User: What is the target, and where does the binder sit on it? These are the sequences.

Target: MEDKKLPKIIQEVGFDFSWDERKVWALNFPIEEISLSELVWHFEIPFWSVGEAIYNLSPNQVISDPDTYQLEYNRTMGSDLLYPIDIMENKGRWLILNGLHRLVKAKILGHKKVNVHKIPRTEIPNIIK

Starting binder: MKKFRSLEELREFNAKLVTALSGSPDGEVESLEEFEEFLEELKELARTSSRVARYVERLMRTDPELKEFFEELFRES

Co-folded model of the target and the binder:
Amino acid sequence: MEDKKLPKIIQEVGFDFSWDERKVWALNFPIEEISLSELVWHFEIPFWSVGEAIYNLSPNQVISDPDTYQLEYNRTMGSDLLYPIDIMENKGRWLILNGLHRLVKAKILGHKKVNVHKIPRTEIPNIIK
Amino acid sequence: MKKFRSLEELREFNAKLVTALSGSPDGEVESLEEFEEFLEELKELARTSSRVARYVERLMRTDPELKEFFEELFRES
Repeated sequence: MEDKKLPKIIQEVGFDFSWDERKVWALNFPIEEISLSELVWHFEIPFWSVGEAIYNLSPNQVISDPDTYQLEYNRTMGSDLLYPIDIMENKGRWLILNGLHRLVKAKILGHKKVNVHKIPRTEIPNIIK
Repeated sequence: MKKFRSLEELREFNAKLVTALSGSPDGEVESLEEFEEFLEELKELARTSSRVARYVERLMRTDPELKEFFEELFRES
């Protein structure tokens, strides 16, 4: 029922569960470095929101027009790459749990690699809302 | 405990704290009660998660305002 409020693309690419970011903070997995290219697929997906609607703004739109999307651009540049991005395998690729702004900042700054925590799917029961 | 003169000041400090702990620009709080609940959760995370403990330790070394804040927070536990 709640799925029909989400755009189809979000339902197609997203996790099929809701999670608590702070429960992810409780997990202690190694910091690993991966190529940014493994995560660039996120940039076309409207994971962000502008105005009254949800899930209607992609990272690429913000990158292309910082003045129009100044709030999200400023949030991106205010994020801190010292903190690894939390990722989990989903439908054959890495999907971000936490850290999309950090990923976009890394792209804007020209980084080729990012630090991540790879969170195993066996941890889903420990992070679900 | 740190005193806030307004909800706006509380929100600004909460946002600074969440960014400093996670690198995320996201962090909303709508009341002092919600902020205090987050702080209780944070005290437990600092005890039980080496990831959170490492970030708190780094912040205390590099940000004097957060150092004073965390020293007071952990003293109250």

Advisor: The target is a ParB/Sulfiredoxin domain-containing protein, possibly just one domain of it. Its site combines a helix bearing R22, W25 and A26, a loop bearing D80 and Y83, and nearby R75, H101 and R102.

The 77-residue minibinder surrounds target W25 with S22, F38, R51 and V52. Binder D26, E41 and R51 form salt bridges with target R75, R22 and D86, respectively. Every structure and outcome discussed here is computed rather than measured.

User: What happens in the first step, with binder mutations S22→M and E41→H?

Advisor: The pair is predicted to destabilize the complex. In the starting binder, S22 rests against target W25 and makes a backbone hydrogen bond to target R102, while E41 pairs with target R22. The variant cannot be placed reliably, so its contacts are unknown, though losing the acid may contribute. The starting design remains the current lead.

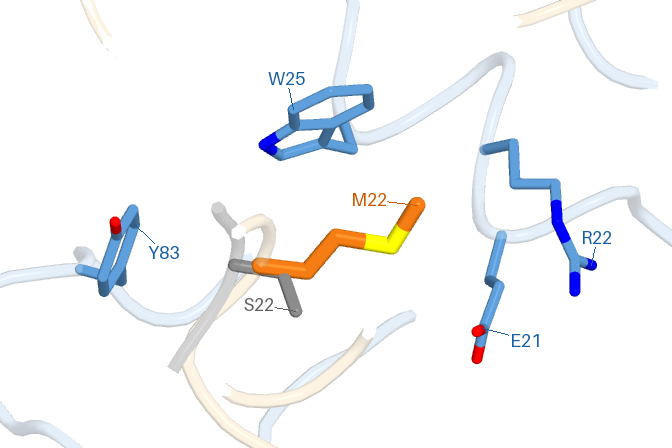
Binder S22→M beside target E21, R22, W25 and Y83, with the old side chain gray, the new one orange and target residues blue. Throughout, dashed lines are the polar contacts of just the one model drawn; the text follows the consensus of the predictions, so the two can differ.

User: What about S24→D?

Advisor: It is predicted to stabilize the complex. This loop serine only grazes target E21 and R102, whereas aspartate forms a salt bridge with R102, apparently outweighing the nearby negative charge of E21. Binder L21 also gains contact with target W25, binder P25 trades target H101 for G78 and S79, and binder R58 leaves target L82. S24→D is carried forward.

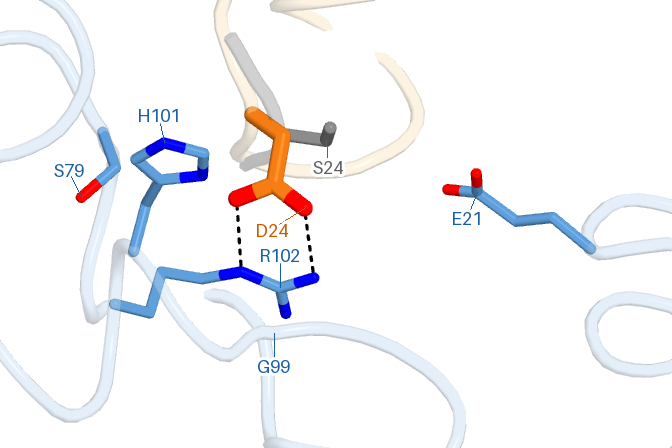
Binder S24→D among target E21, S79, G99, H101 and R102.

User: How do A20→V and L45→Y fare on that background?

Advisor: They are predicted to be severely damaging. In the current lead, the backbone of A20 hydrogen-bonds to target Y83, and L45 lies against target A26. With both enlarged, no dependable binding arrangement emerges. Crowding is plausible, but either mutation could be responsible.

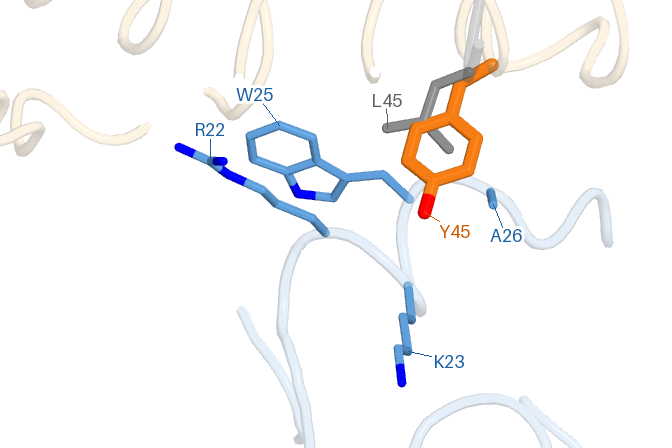
Binder L45→Y near target R22, K23, W25 and A26.

User: And S22→W with L45→D?

Advisor: This step is predicted to destabilize the complex greatly, leaving the binder's position uncertain. A bulky ring replaces the serine beside target W25, and a charge replaces the leucine against target A26. Either could be a poor match for these largely nonpolar contacts.

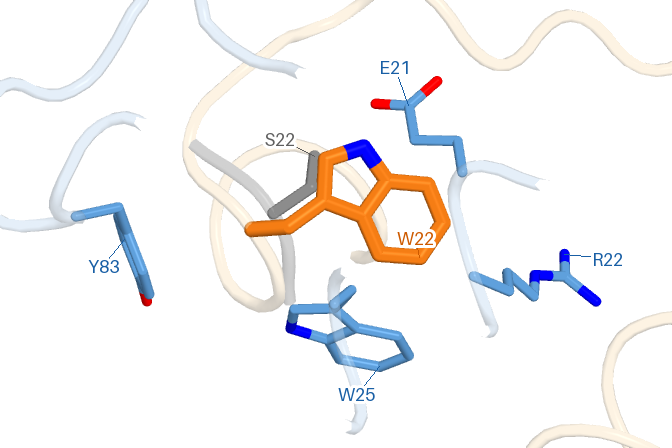
Binder S22→W with target E21, R22, W25 and Y83.

User: What do F38→W and R58→G do?

Advisor: Together they are predicted to be damaging. The tryptophan keeps phenylalanine's contact with target R22 and also reaches target W25, but glycine gives up the hydrogen bond that binder R58 now makes to target Y83. Glycine also tends to weaken helices, so it may mask any benefit from the larger ring.

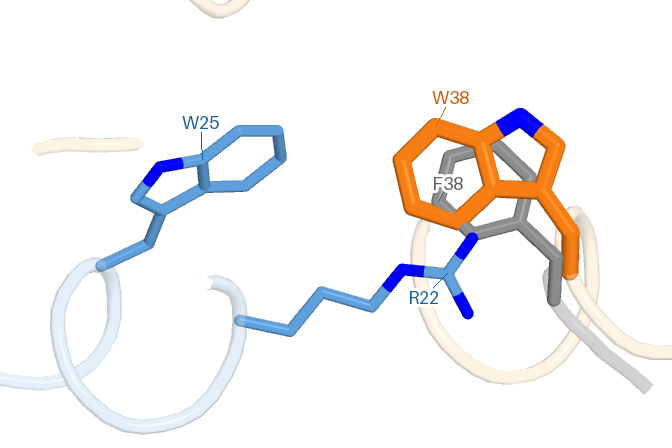
Binder F38→W beside target R22 and W25.

User: Suppose the mutations are D26→E and S50→P.

Advisor: They are predicted to be tolerated, with essentially no change, so the current lead stays. Glutamate preserves the salt bridge to target R75 and lies along that side chain, but approaches negatively charged target E72. Proline replaces a hydrogen bond to target N28 with a packing contact. Binder F38 gains target W25 while binder R51 loses N28, and these exchanges may cancel.

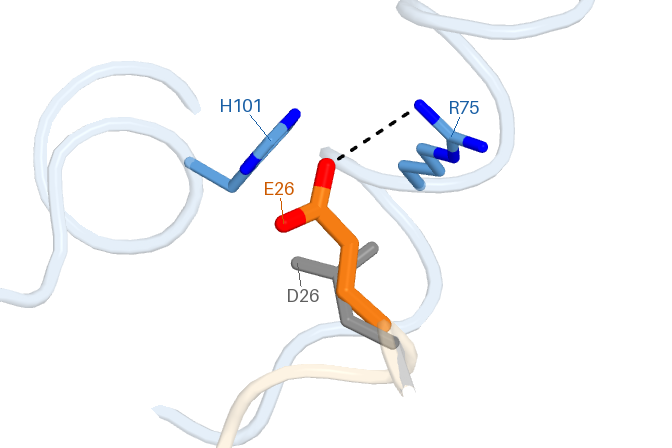
Binder D26→E near target R75 and H101.

User: What comes of L21→R with R58→F?

Advisor: Heavy damage to the complex is predicted. Binder L21 touches target W25 and binder R58 hydrogen-bonds to target Y83, but the variant has no trustworthy placement. Putting a charge in place of the leucine may be costly, as may losing a hydrogen-bonding side chain.

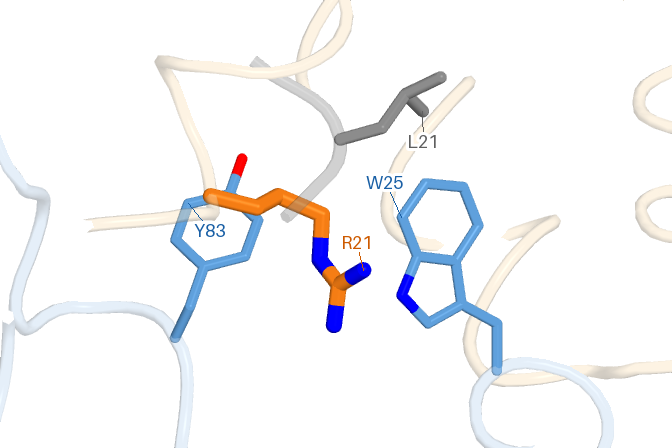
Binder L21→R, overlaid on the current lead's pose, with target W25 and Y83.

User: How does S22→Y do alone?

Advisor: It is predicted to destabilize the complex sharply. Serine's contacts with target W25 and R102 give way to an unresolved arrangement. Here a single mutation is responsible, suggesting that this spot in the binder's first helix lacks room for an aromatic ring.

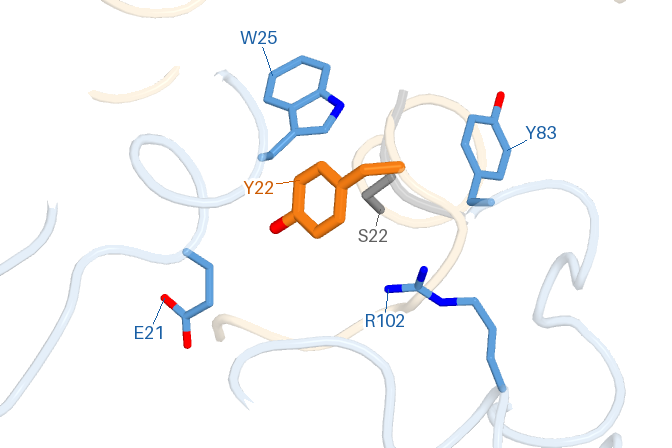
Binder S22→Y among target E21, W25, Y83 and R102.

User: And F38→M together with E41→V?

Advisor: That combination is predicted to be damaging. Both original residues, on the binder's second helix, press against target R22, and the glutamate complements its charge. Their replacements hardly reach it. A new contact between binder R58 and target L82 apparently does not compensate.

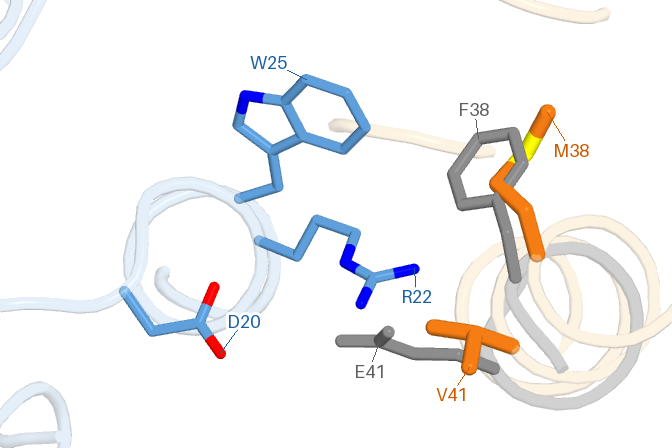
Binder F38→M and E41→V near target D20, R22 and W25.

User: What does E41→H do by itself?

Advisor: This mutation is predicted to destabilize the complex. Histidine still touches target R22, but the salt bridge is gone. The charge pair seems to be worth more than relieving repulsion from target D20, even with binder F38 and L45 gaining contact with target W25.

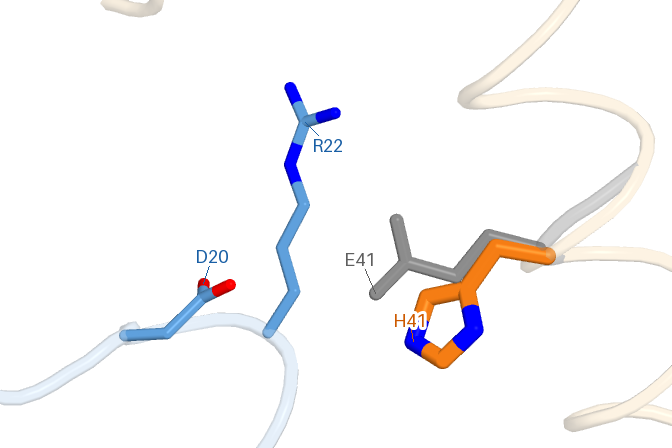
Binder E41→H beside target D20 and R22.

User: What if S22→M comes with L32→E?

Advisor: The step is predicted to be damaging. Methionine retains the contact with target W25 and the backbone hydrogen bond to target R102, and binder position 32 has no lasting target contact either way. The binder's loop contacts shift: P25 loses target G78 and S79, while D24 gains target H101 and E28 pairs with target R75. These changes do not clearly explain the result.

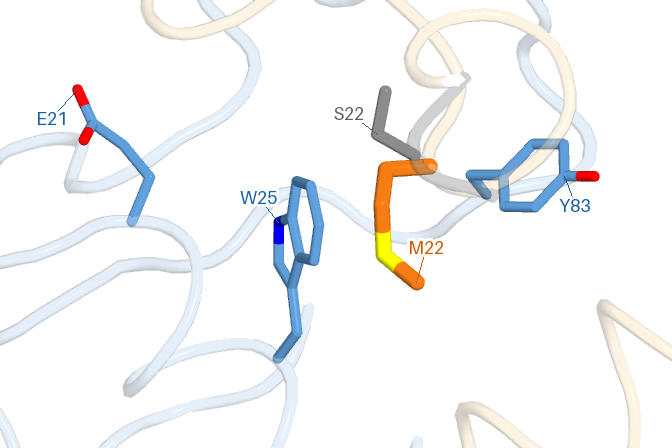
Binder S22→M with target E21, W25 and Y83.

User: How about G23→H?

Advisor: A large destabilization is predicted. Binder G23 makes a backbone-to-backbone hydrogen bond with target D80, and the histidine variant settles into no convincing position. Glycine probably permits a close approach or a loop shape that a large side chain prevents.

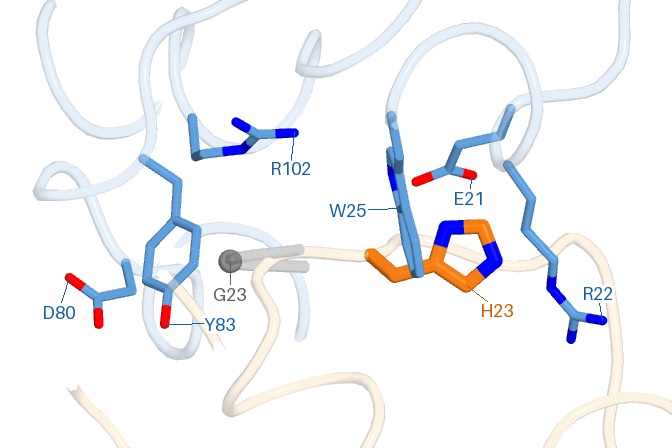
Binder G23→H, overlaid on the current lead's pose, with target residues including W25, D80, Y83 and R102.

User: What follows from P25→Y and R51→Y?

Advisor: They are predicted to be highly damaging, and the new contacts cannot be read with confidence. In the current lead, P25 fits against target R75, G78 and S79, while R51 touches target W25 and N28 and pairs with D86. Losing either the proline's rigidity or the arginine's charge could matter.

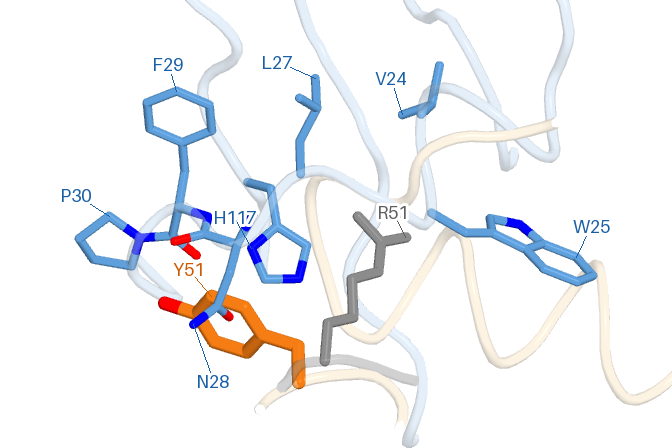
Binder R51→Y, overlaid on the current lead's pose, with target residues including W25, N28 and H117.

User: And the single mutation F38→Q?

Advisor: It is predicted to destabilize the complex. Phenylalanine lies against target R22, whereas glutamine only brushes it, as methionine does. An aromatic face probably suits that arginine better than a flexible chain, although the tryptophan variant shows that a ring guarantees no overall gain.

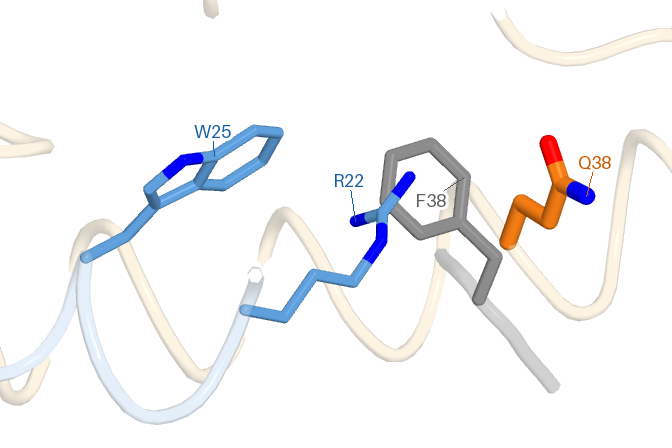
Binder F38→Q beside target R22 and W25.

User: What happens with S50→P and Y55→I?

Advisor: This pair is predicted to be advantageous, and both join the current lead. Proline again exchanges a hydrogen bond for packing against target N28, and isoleucine keeps tyrosine's contact with target Y83. Binder R58 gains target L82, while binder R51 loses N28. Proline may suit the start of the third helix, and isoleucine may fit Y83 more compactly, but neither is tested alone.

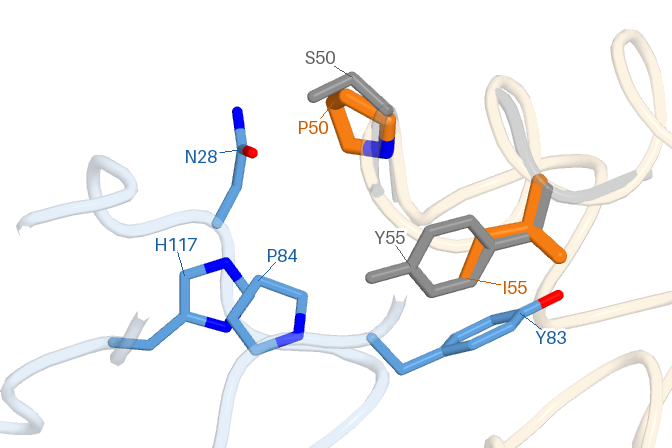
Binder S50→P and Y55→I with target N28, Y83, P84 and H117.

User: From there, what about D26→L and L59→T?

Advisor: They are predicted to stabilize the complex, and both are kept. By this stage binder D26 has no persistent target contact, whereas leucine nestles against target R75 and H101. Binder position 59 only skims target Y83 before and after. The added packing is the likelier explanation, since even arginine offers a nonpolar stretch, but the two effects are not separated.

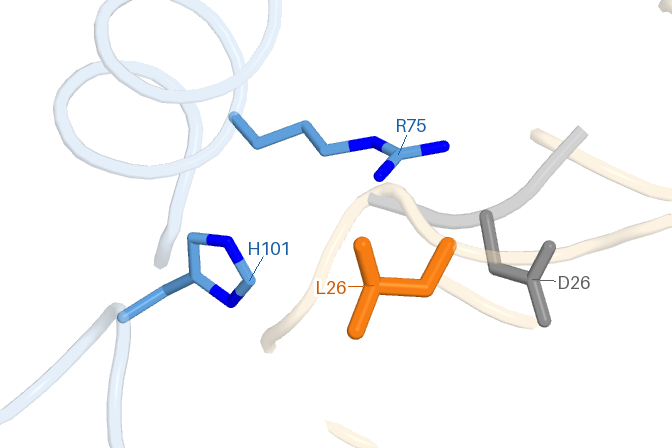
Binder D26→L beside target R75 and H101.

User: How do S22→W and V52→Y turn out?

Advisor: They are predicted to be very damaging and are not kept. Binder S22 and V52 both touch target W25, and with large rings at both positions no reliable complex is modelled. Crowding around that tryptophan would fit the other aromatic mutations at binder position 22.

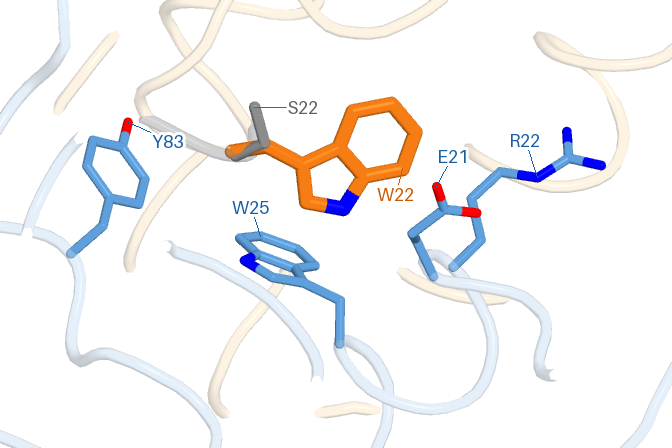
Binder S22→W near target E21, R22, W25 and Y83.

User: Which design ranks best overall?

Advisor: The one carrying S24→D, D26→L, S50→P, Y55→I and L59→T. It is predicted to form a far more favorable complex than the starting binder, with a confidently modelled interface.

Its sequence: MKKFRSLEELREFNAKLVTALSGDPLGEVESLEEFEEFLEELKELARTSPRVARIVERTMRTDPELKEFFEELFRES

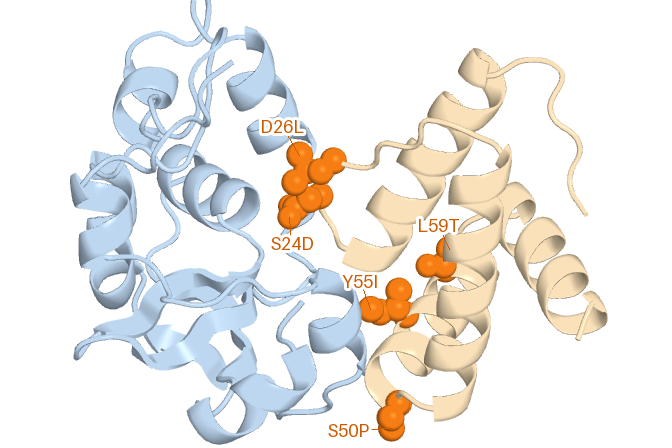
The whole final complex, with the target pale blue, the binder pale orange and side chains that differ from the start as orange spheres.

User: So what does this target want from a binder?

Advisor: The predictions favor a close fit around target W25, supplied by binder L21, a small S22, V52 and R51, which also pairs with target D86. In the binder's loop, they favor glycine at 23 against target D80, an acid at 24 for target R102, and P25 and L26 packing around target R75. Target R22 is best served by an aromatic ring and an acid, binder F38 and E41. Nonpolar binder L45, P50 and I55 meet target A26, N28 and Y83, and binder R58 hydrogen-bonds to Y83.

The evidence is clearest at binder positions 22, 23, 24, 38 and 41, where single mutations isolate the effect. The predictions argue against bulk at 22 or 23, losing the ring at 38 and removing the charge at 41. Less directly, paired mutations caution against charged residues at 21 or 45 and tyrosine at 25, 45, 51 or 52.